# Shaping a minibinder for a threonyl-tRNA synthetase editing domain

The target is a protein containing a threonyl-tRNA synthetase editing domain.

Target sequence: MKLLMIYASRFAYQPMSKTLDDFTDETQGAEFEQVLVAFIHAEKQDEADPKGVEDKLLKNLKWAAKKNDTQKIVLHSFAHLAESKADAHFTKEIFDRVEVRLEKADYTTSQTPFGYFLDLDLQAPGISQARIFKGF

The starting binder has 78 residues, with a strand and its flanking loops between two helices.

Starting sequence: GSSVSKAKAAFQAELKALQEVLSKPGKKGSFRLKSKKFPSGNEEDLSEEELERVYSENAEFLREYREQLEKLIKEDEQ

In silico complex, binder last:
């Protein structure tokens, strides 16, 4: 799994067009302030150890959010950080389980619409804790 | 190579360049990024033209992000 975490002073998105038919339609945009935005790429190899990958993802998200003094996390599936891609349904299942676990840990969690092209607008500081790249 | 193959190679080069900048100490300052047609989830059954566009647009996003971080680094060195 590859993980690019950006702490944003402002993050906004608007769904523009659907790329996968099997997922819920979502046409409403959203805007967030003081939020950790996680660009997450599930790789083919992650399918061999889904629980291990889920636990590491959760741990990194909580660590990065704490580093940036935020309880707000946005999960974004960005299958363009590595050469291989996990199955879309496998990826969405990890996202849904991590979201439940983050909510139980008192994080306000959202996901960008899955299976869409989005318009994005992001403002972020350049400091080290606001820009973290991990591979596991 | 095909135009898709070239766009993919350019994207991978930008991703590698971004990872190198991300390993450097961060600097004070802020930046803004905008992207259109930014992917969320997997894209399936794309034509060669669409796939080339996806790689090119994602490369542009990563390049802009890297350039903004490099600009902050240079300003602090002066």
């Amino acid at each position: 799994m590859k993980l690019l975490m950006i702490y944003a002073s402002r993050f906004a998105y608007q769904p523009m067009s659907k790329t996968l038919d099997d997922f819920t339609d979502e046409t409403q945009g959203a805007e967030f302030e003081q939020v950790l935005v996680a660009f997450i790429h599930a790789e083919k190899q992650d399918e061999a150890d889904p629980k291990g990958v889920e636990d590491k993802l959760l741990k990194n998200l909580k660590w990065a959010a704490k580093k940036n003094d935020t309880q707000k996390i946005v999960l974004h599936s960005f299958a363009h950080l590595a050469e291989s891609k996990a199955d879309a349904h496998f990826t969405k299942e990890i996202f849904d389980r991590v979201e439940v676990r983050l909510e139980k840990a008192d994080y306000t969690t959202s996901q960008t619409p899955f299976g869409y092209f989005l318009d994005l607008d992001l403002q972020a500081p350049g400091i080290s804790q606001a820009r973290i790249f991990k591979g596991f | 190579g095909s135009s898709v193959s070239k766009a993919k190679a350019a994207f991978q080069a930008e991703l590698k360049a971004l990872q190198e900048v991300l390993s450097k100490p961060g600097k004070k300052g802020s930046f803004r990024l905008k992207s259109k047609k930014f992917p969320s989830g997997n894209e399936e059954d794309l034509s060669e033209e669409e796939l080339e566009r996806v790689y090119s647009e994602n490369a542009e996003f990563l390049r802009e992000y890297r350039e903004q971080l490099e600009k902050l680094i240079k300003e602090d060195e002066q």

The site includes the target's strand from Gly115 to Pro125, the loop around His80 and Lys85, and Arg131. All structures and binding effects here are computed estimates that only experiments could confirm. Each candidate is compared with the running best, initially the starting design. Substitutions always refer to the binder.

## The helices and the strand

Problem: Is the binder predicted to bind better or worse after Asn58Tyr and Leu69Met?

Solution: Worse. In helix 2, Tyr58 keeps asparagine's contact with target Phe78 and adds packing and a hydrogen bond to His80. Met69 reaches target Gly126 as well as Arg131. However, binder Leu22 loses target Phe133. Neither substitution can be blamed alone, and both are dropped.

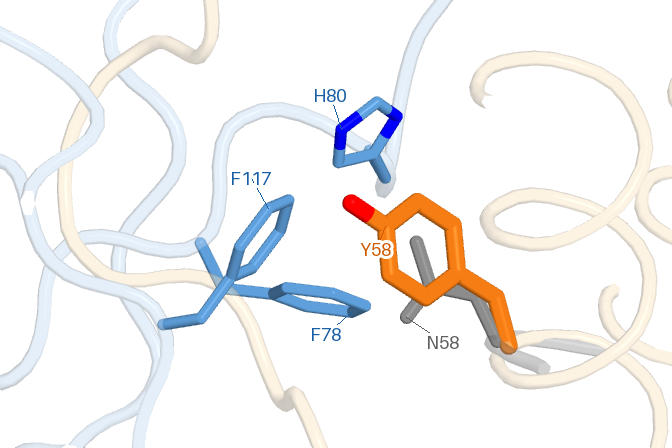
Asn58Tyr beside target Phe78, His80 and Phe117, with the old side chain gray, the new one orange and target residues blue. Dashes in these pictures mark polar contacts in a single prediction; a bond that most other predictions lack is treated as absent in the text.

Problem: Should Val54Ile be prioritized when choosing binders to make?

Solution: There is no particular reason to, as predicted binding is about unchanged. Both side chains rest against target Phe117 from helix 2, and the extra carbon finds no new partner. Valine stays.

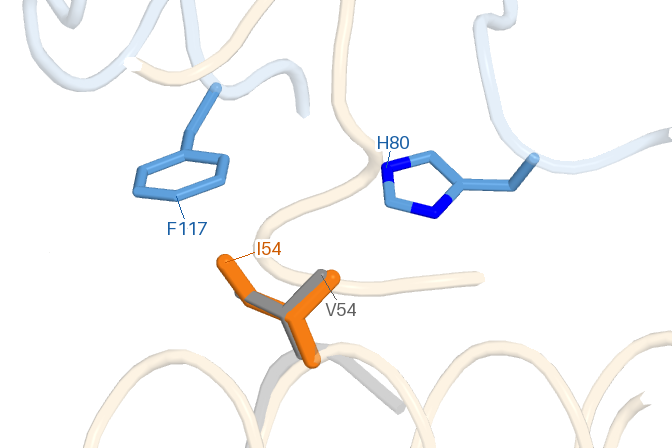
Val54Ile near target His80 and Phe117.

Problem: Could Phe11Tyr with Phe38Met boost affinity?

Solution: Yes, a gain is predicted. In helix 1, Tyr11 still lies against target His80 and now hydrogen-bonds to its backbone, plausibly through the added hydroxyl. On the strand, flexible Met38 keeps phenylalanine's contacts with target Phe39, His76, Phe78 and Leu120. Either could be responsible, and the pair becomes the running best.

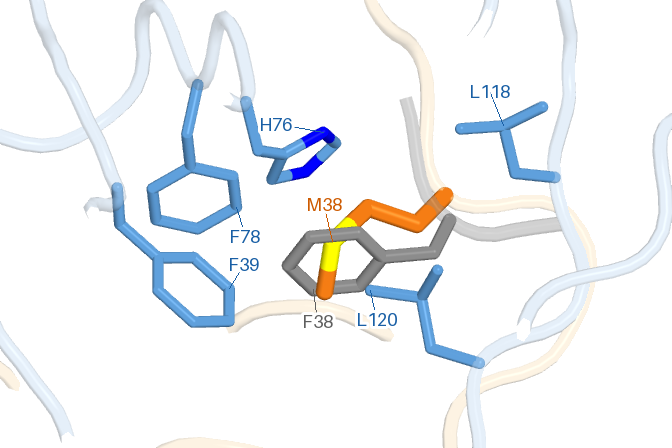
Phe38Met among target Phe39, His76, Phe78, Leu118 and Leu120.

Problem: Is the Leu72Pro variant expected to bind more tightly than the running best?

Solution: No, far more weakly. Leu72 only grazes target Gly126, and proline makes no lasting contact. Proline lacks the backbone NH that a helix needs, so it may distort helix 2. That could explain why distant binder Met38 loses target Phe39 and His76. Leucine stays.

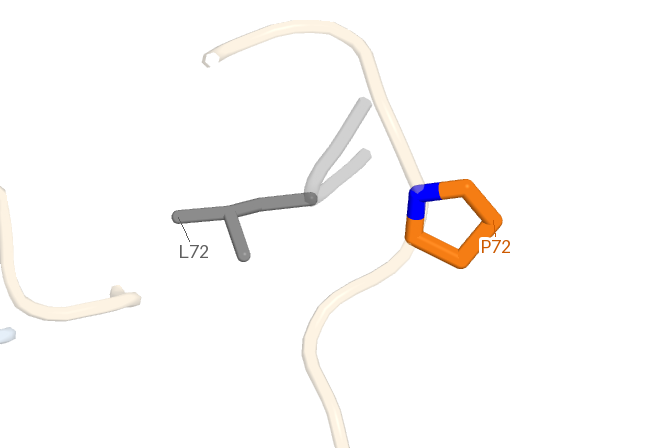
Leu72Pro, with the old binder overlaid on the new pose and no target residue close enough to draw.

## The strand and the loop after it

Problem: What is the predicted effect of Glu43Lys with Glu44Asp on binding?

Solution: Negative. Both loop glutamates only brush the target. Lys43 settles against target Thr19 and Leu20 and forms a backbone hydrogen bond to Lys85, while Asp44 makes a salt bridge with Lys85. Yet binder Met38 loses target Phe39 and His76, so the local gains may come at the strand's expense. Neither is kept.

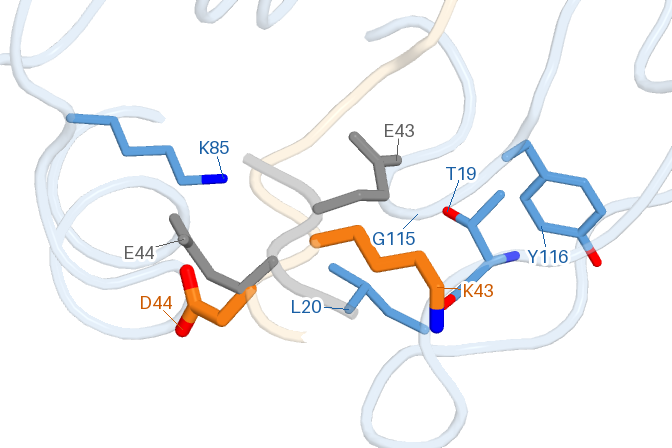
Glu43Lys and Glu44Asp near target Thr19, Leu20 and Lys85.

Problem: How should Pro39Tyr rank against the running best in predicted binding?

Solution: About level. Proline at this strand position touches target Phe117, and the larger tyrosine also covers Gly115 and Tyr116. Binder Tyr65 meanwhile loses target Leu4, perhaps offsetting the gain. The running best stands.

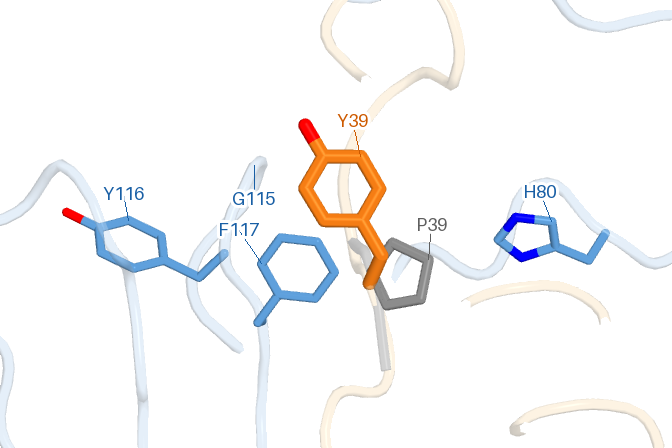
Pro39Tyr beside target Gly115, Tyr116 and Phe117.

Problem: Would predicted binding be better or worse after Glu44Phe?

Solution: Neither, it should be similar. Glutamate skims target Lys85, and phenylalanine merely skims Thr19 and Leu20 instead. The ring apparently finds too little surface to bury from this loop position, and it is not adopted.

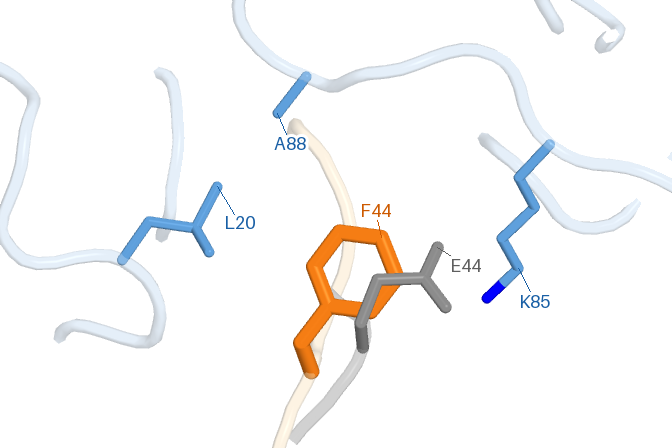
Glu44Phe near target Leu20, Lys85 and Ala88.

Problem: Does Ser30Glu deserve priority among binders to make?

Solution: No, predicted binding falls. Near the start of the strand, serine lightly touches target Gln123 through Gly126. Glutamate hydrogen-bonds to target Ser9 and Gln123 and presses against Ala124 and Pro125. These contacts do not explain the decline, though partly burying a charge may be costly. Serine stays.

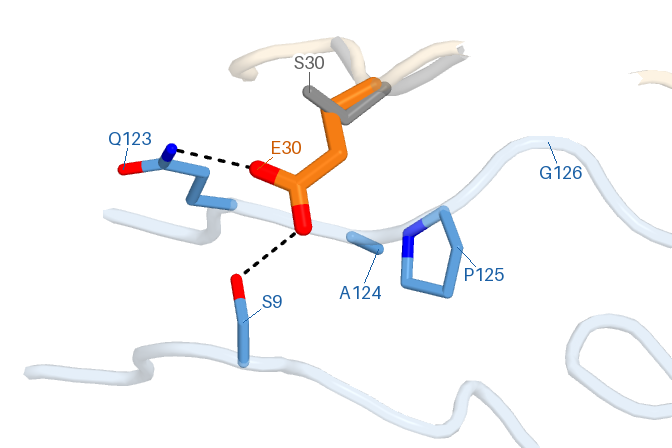
Ser30Glu beside target Ser9, Gln123, Ala124 and Pro125.

## Helix 2 and the end of the strand

Problem: Could Leu69Phe raise the binder's affinity?

Solution: No, a large drop is predicted. Like methionine earlier, phenylalanine keeps leucine's contact with target Arg131 and adds Gly126. Binder Met38 also loses target Phe39 and His76. A side chain that reaches farther here may push the binder out of its seat, so leucine remains.

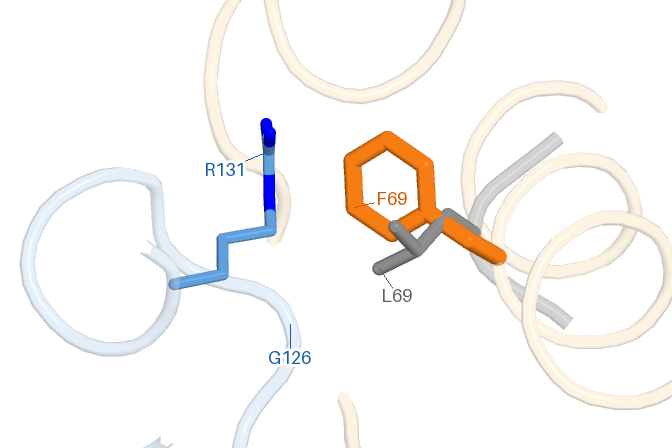
Leu69Phe beside target Gly126 and Arg131.

Problem: Is the variant with Pro39Leu and Glu43Asp predicted to bind more tightly than the running best?

Solution: Yes. Leu39 keeps proline's contact with target Phe117 and adds Thr19. Where Glu43 hardly met target Lys85, the shorter Asp43 lies against it and forms a salt bridge. Nonpolar packing and charge pairing are both plausible contributors, and the two advance together as the running best.

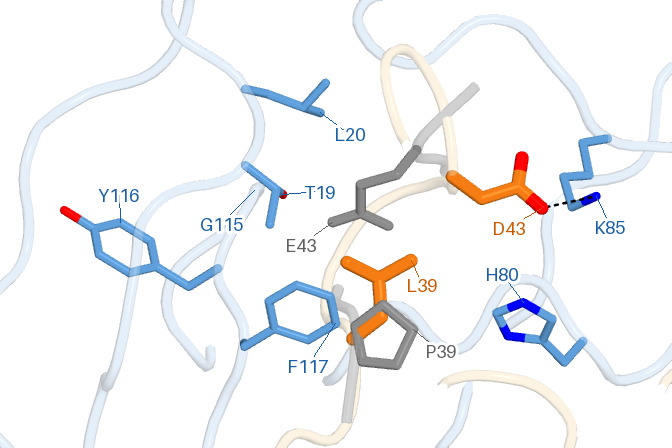
Pro39Leu and Glu43Asp near target Thr19, Lys85 and Phe117.

Problem: What is the computed effect of Leu62Phe on binding?

Solution: Positive. Leu62 in helix 2 has no stable target contact, whereas phenylalanine reaches target Leu4, Phe78 and Leu81. The larger ring probably fills a hydrophobic space that leucine leaves open. As the only substitution, it earns the credit and joins the running best.

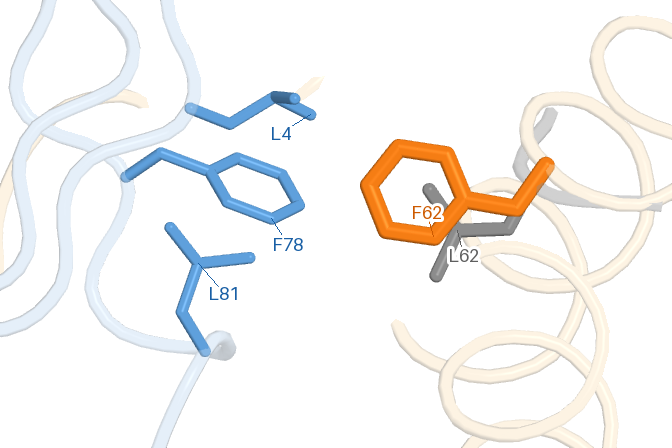
Leu62Phe among target Leu4, Phe78 and Leu81.

## The strand and both flanking loops

Problem: Where should Pro25Trp with Leu39Val rank in predicted binding?

Solution: Far below the running best. In the loop before the strand, Pro25 makes a backbone hydrogen bond to target Arg131, while tryptophan only grazes Arg131 and Ser128. The shorter Val39 keeps target Phe117 but loses Thr19. Either loss could matter, and both substitutions are discarded.

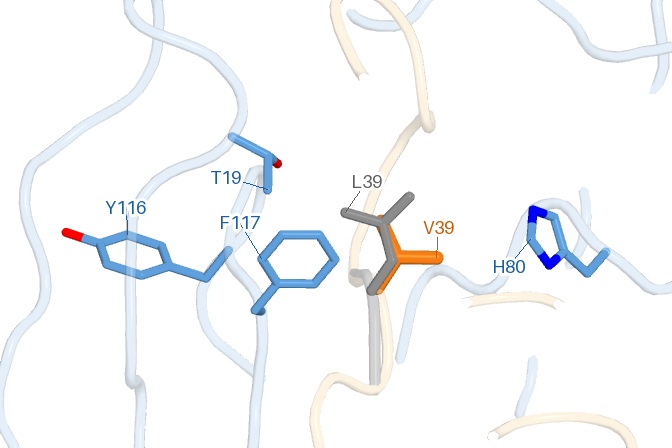
Leu39Val near target Thr19, Tyr116 and Phe117.

Problem: Is binding expected to be better or worse after Ser35Ile?

Solution: Much worse. In mid-strand, Ser35 pairs its backbone with that of target Leu120. With isoleucine, the model cannot place the binder reliably, so the new contacts are unknown. A bulky, branched side chain may crowd the target and disrupt strand pairing. Serine stays.

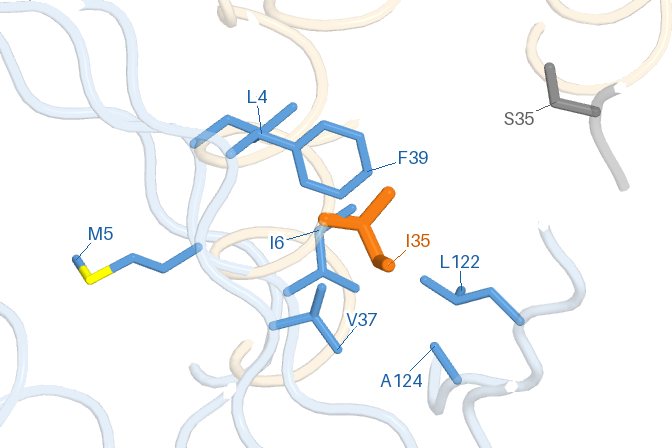
Ser35Ile overlaid on the earlier design's pose, near target Leu4, Ile6, Phe39 and Leu122.

Problem: Should Asn42Pro move up the queue of binders to make?

Solution: Not especially, since computed binding holds level. Asn42 touches target Ala88 and hydrogen-bonds to the backbone of Ala86. Proline gives up that bond but adds contact with target Phe114, apparently an even trade in this loop. Asparagine is retained.

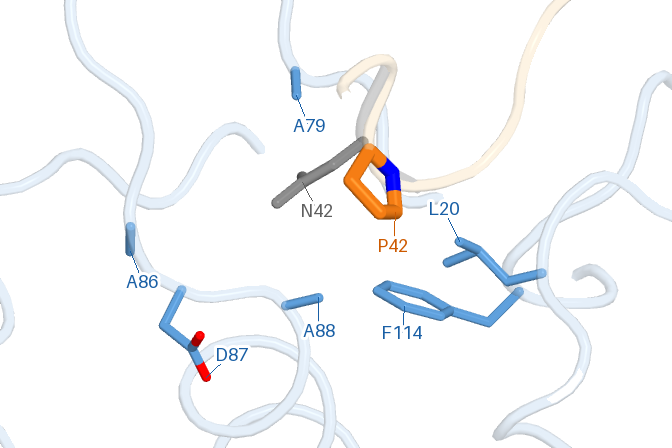
Asn42Pro near target Ala86, Ala88 and Phe114.

Problem: Could Gln19Leu with Ser35Ile improve affinity?

Solution: No, predicted binding is far weaker, and no dependable pose emerges. In the running best, Gln19 in helix 1 lies against target Phe133 and Ser35 pairs with Leu120. Ser35Ile alone has a similar result, so this candidate says little about Leu19. Neither is kept.

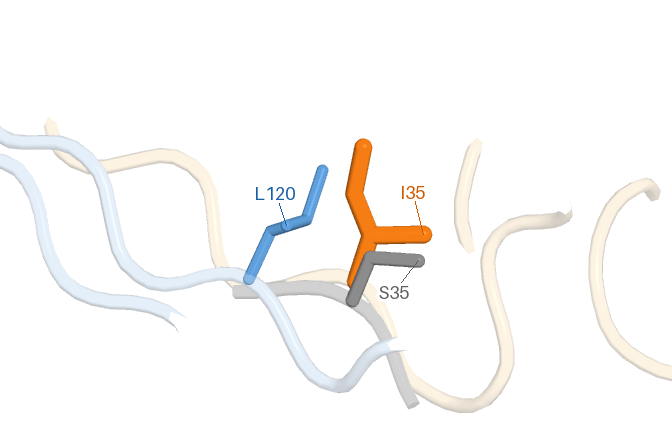
Ser35Ile beside target Leu120.

Problem: Is the variant with Asn42Pro and Glu64Gln modelled to bind more tightly than the running best?

Solution: No, binding is essentially unchanged. Pro42 again trades the hydrogen bond to target Ala86 for packing, here with Leu20, Ala88 and Phe114. Position 64 in helix 2 makes no lasting target contact as either residue, so removing its charge seems to matter little. The running best stands.

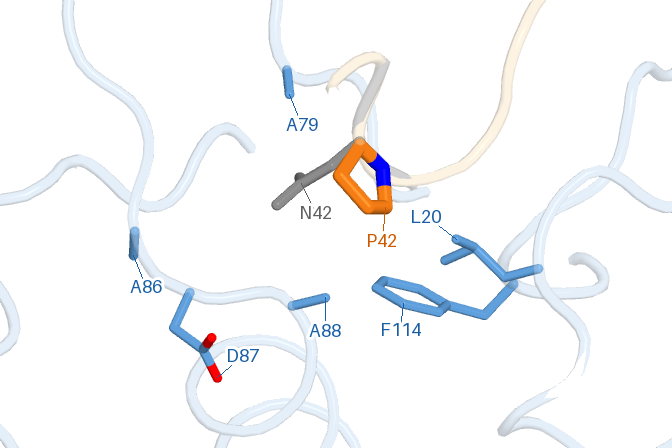
Asn42Pro near target Leu20, Ala88 and Phe114.

Problem: How is Lys24Tyr predicted to affect binding?

Solution: Negatively, and by a wide margin. Lys24 hydrogen-bonds to target Arg131 through its backbone, and the tyrosine variant has no trustworthy pose. That bond does not itself require lysine, so the cause is unclear, though the ring may alter the loop's shape. Lysine stays.

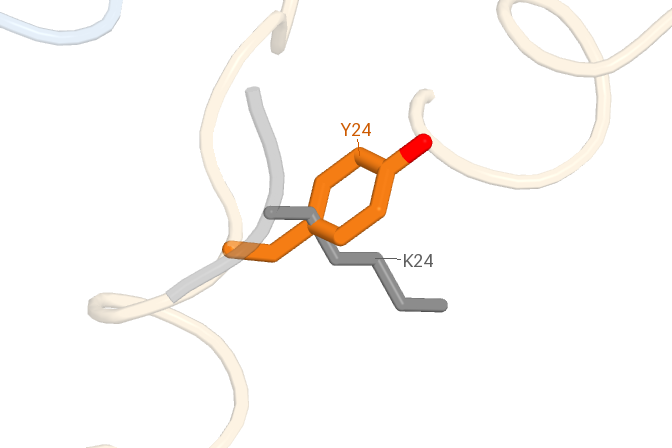
Lys24Tyr, with no target residue close enough to draw.

Problem: How should Pro25Tyr with Ser40Trp rank in expected binding?

Solution: Far below the running best, with the binder's placement uncertain. Pro25 bonds through its backbone to target Arg131. Ser40 hydrogen-bonds to the backbones of target Pro113, Gly115 and Tyr116 and touches Leu118. Tryptophan may not fit that close setting, or losing proline may loosen the earlier loop. The effects cannot be separated, and both are dropped.

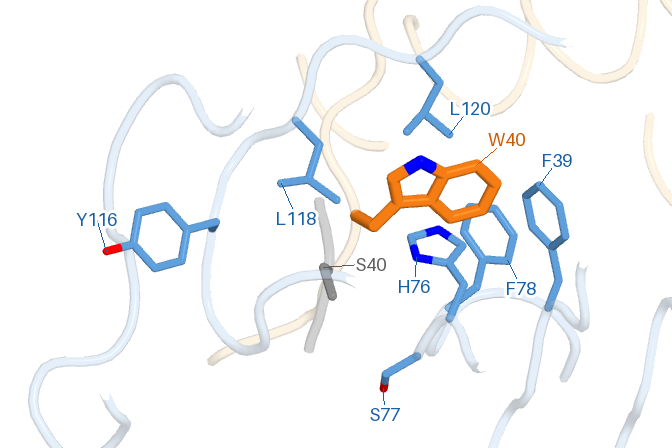
Ser40Trp overlaid on the earlier design's pose, near target His76, Phe78, Tyr116 and Leu118.

Problem: Would Leu39Met with Gly41Ala make predicted binding better or worse?

Solution: Much worse. Met39 keeps leucine's contacts with target Thr19 and Phe117. Ala41 touches target Leu20 and Phe114 but loses glycine's backbone pairing with Ser77. The loop may need glycine's small size or flexibility, although neither substitution is tested alone. Neither is kept.

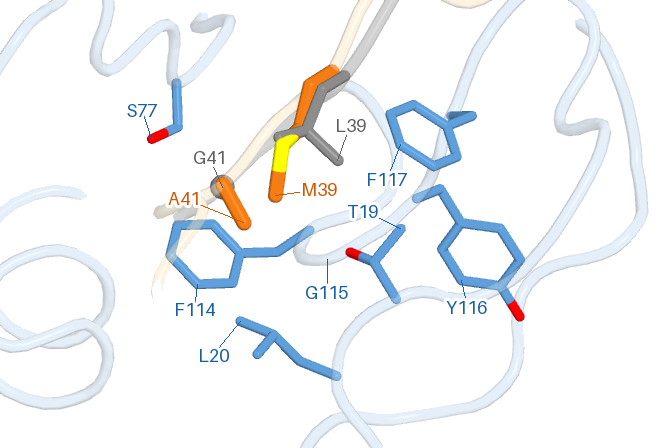
Leu39Met and Gly41Ala near target Thr19, Leu20, Ser77, Phe114 and Phe117.

## What the target wants from a binder

The best design overall carries Phe11Tyr, Phe38Met, Pro39Leu, Glu43Asp and Leu62Phe. It is predicted to bind far better than the start, with a confidently modelled interface.

Final sequence: GSSVSKAKAAYQAELKALQEVLSKPGKKGSFRLKSKKMLSGNDEDLSEEELERVYSENAEFFREYREQLEKLIKEDEQ

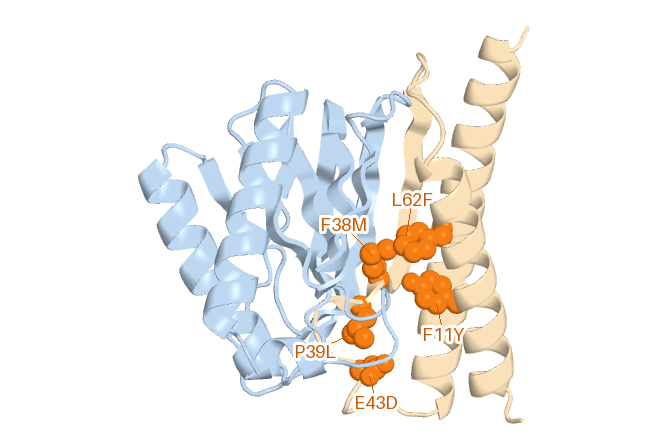
The final complex, with the target pale blue, the binder pale orange and side chains that differ from the start as orange spheres.

The predictions favor a binder whose strand, from Phe31 to Ser40, pairs backbone to backbone with the target's strand between Ala124 and Gly115. They favor a small residue at binder position 35 and, less certainly, keeping Ser40 and Gly41. Binder Lys24 and Pro25 are best left in the loop that holds target Arg131.

Around this strand, the predictions favor nonpolar packing: binder Met38 against target Phe39, His76, Phe78 and Leu120, binder Leu39 against Thr19 and Phe117, and binder Phe62 against Leu4, Phe78 and Leu81. Binder Tyr11 offers a hydrogen bond to target His80, and binder Asp43 a negative charge to Lys85. Of these, only Phe62 has its benefit shown in isolation. Binder positions 42, 44, 54 and 64 appear more tolerant.

The predictions argue against proline at binder position 72, isoleucine at 35, glutamate at 30, and aromatic rings at 24, 69 and possibly 25. Added contacts alone are a poor guide, especially when they come with a loss of packing around binder Met38.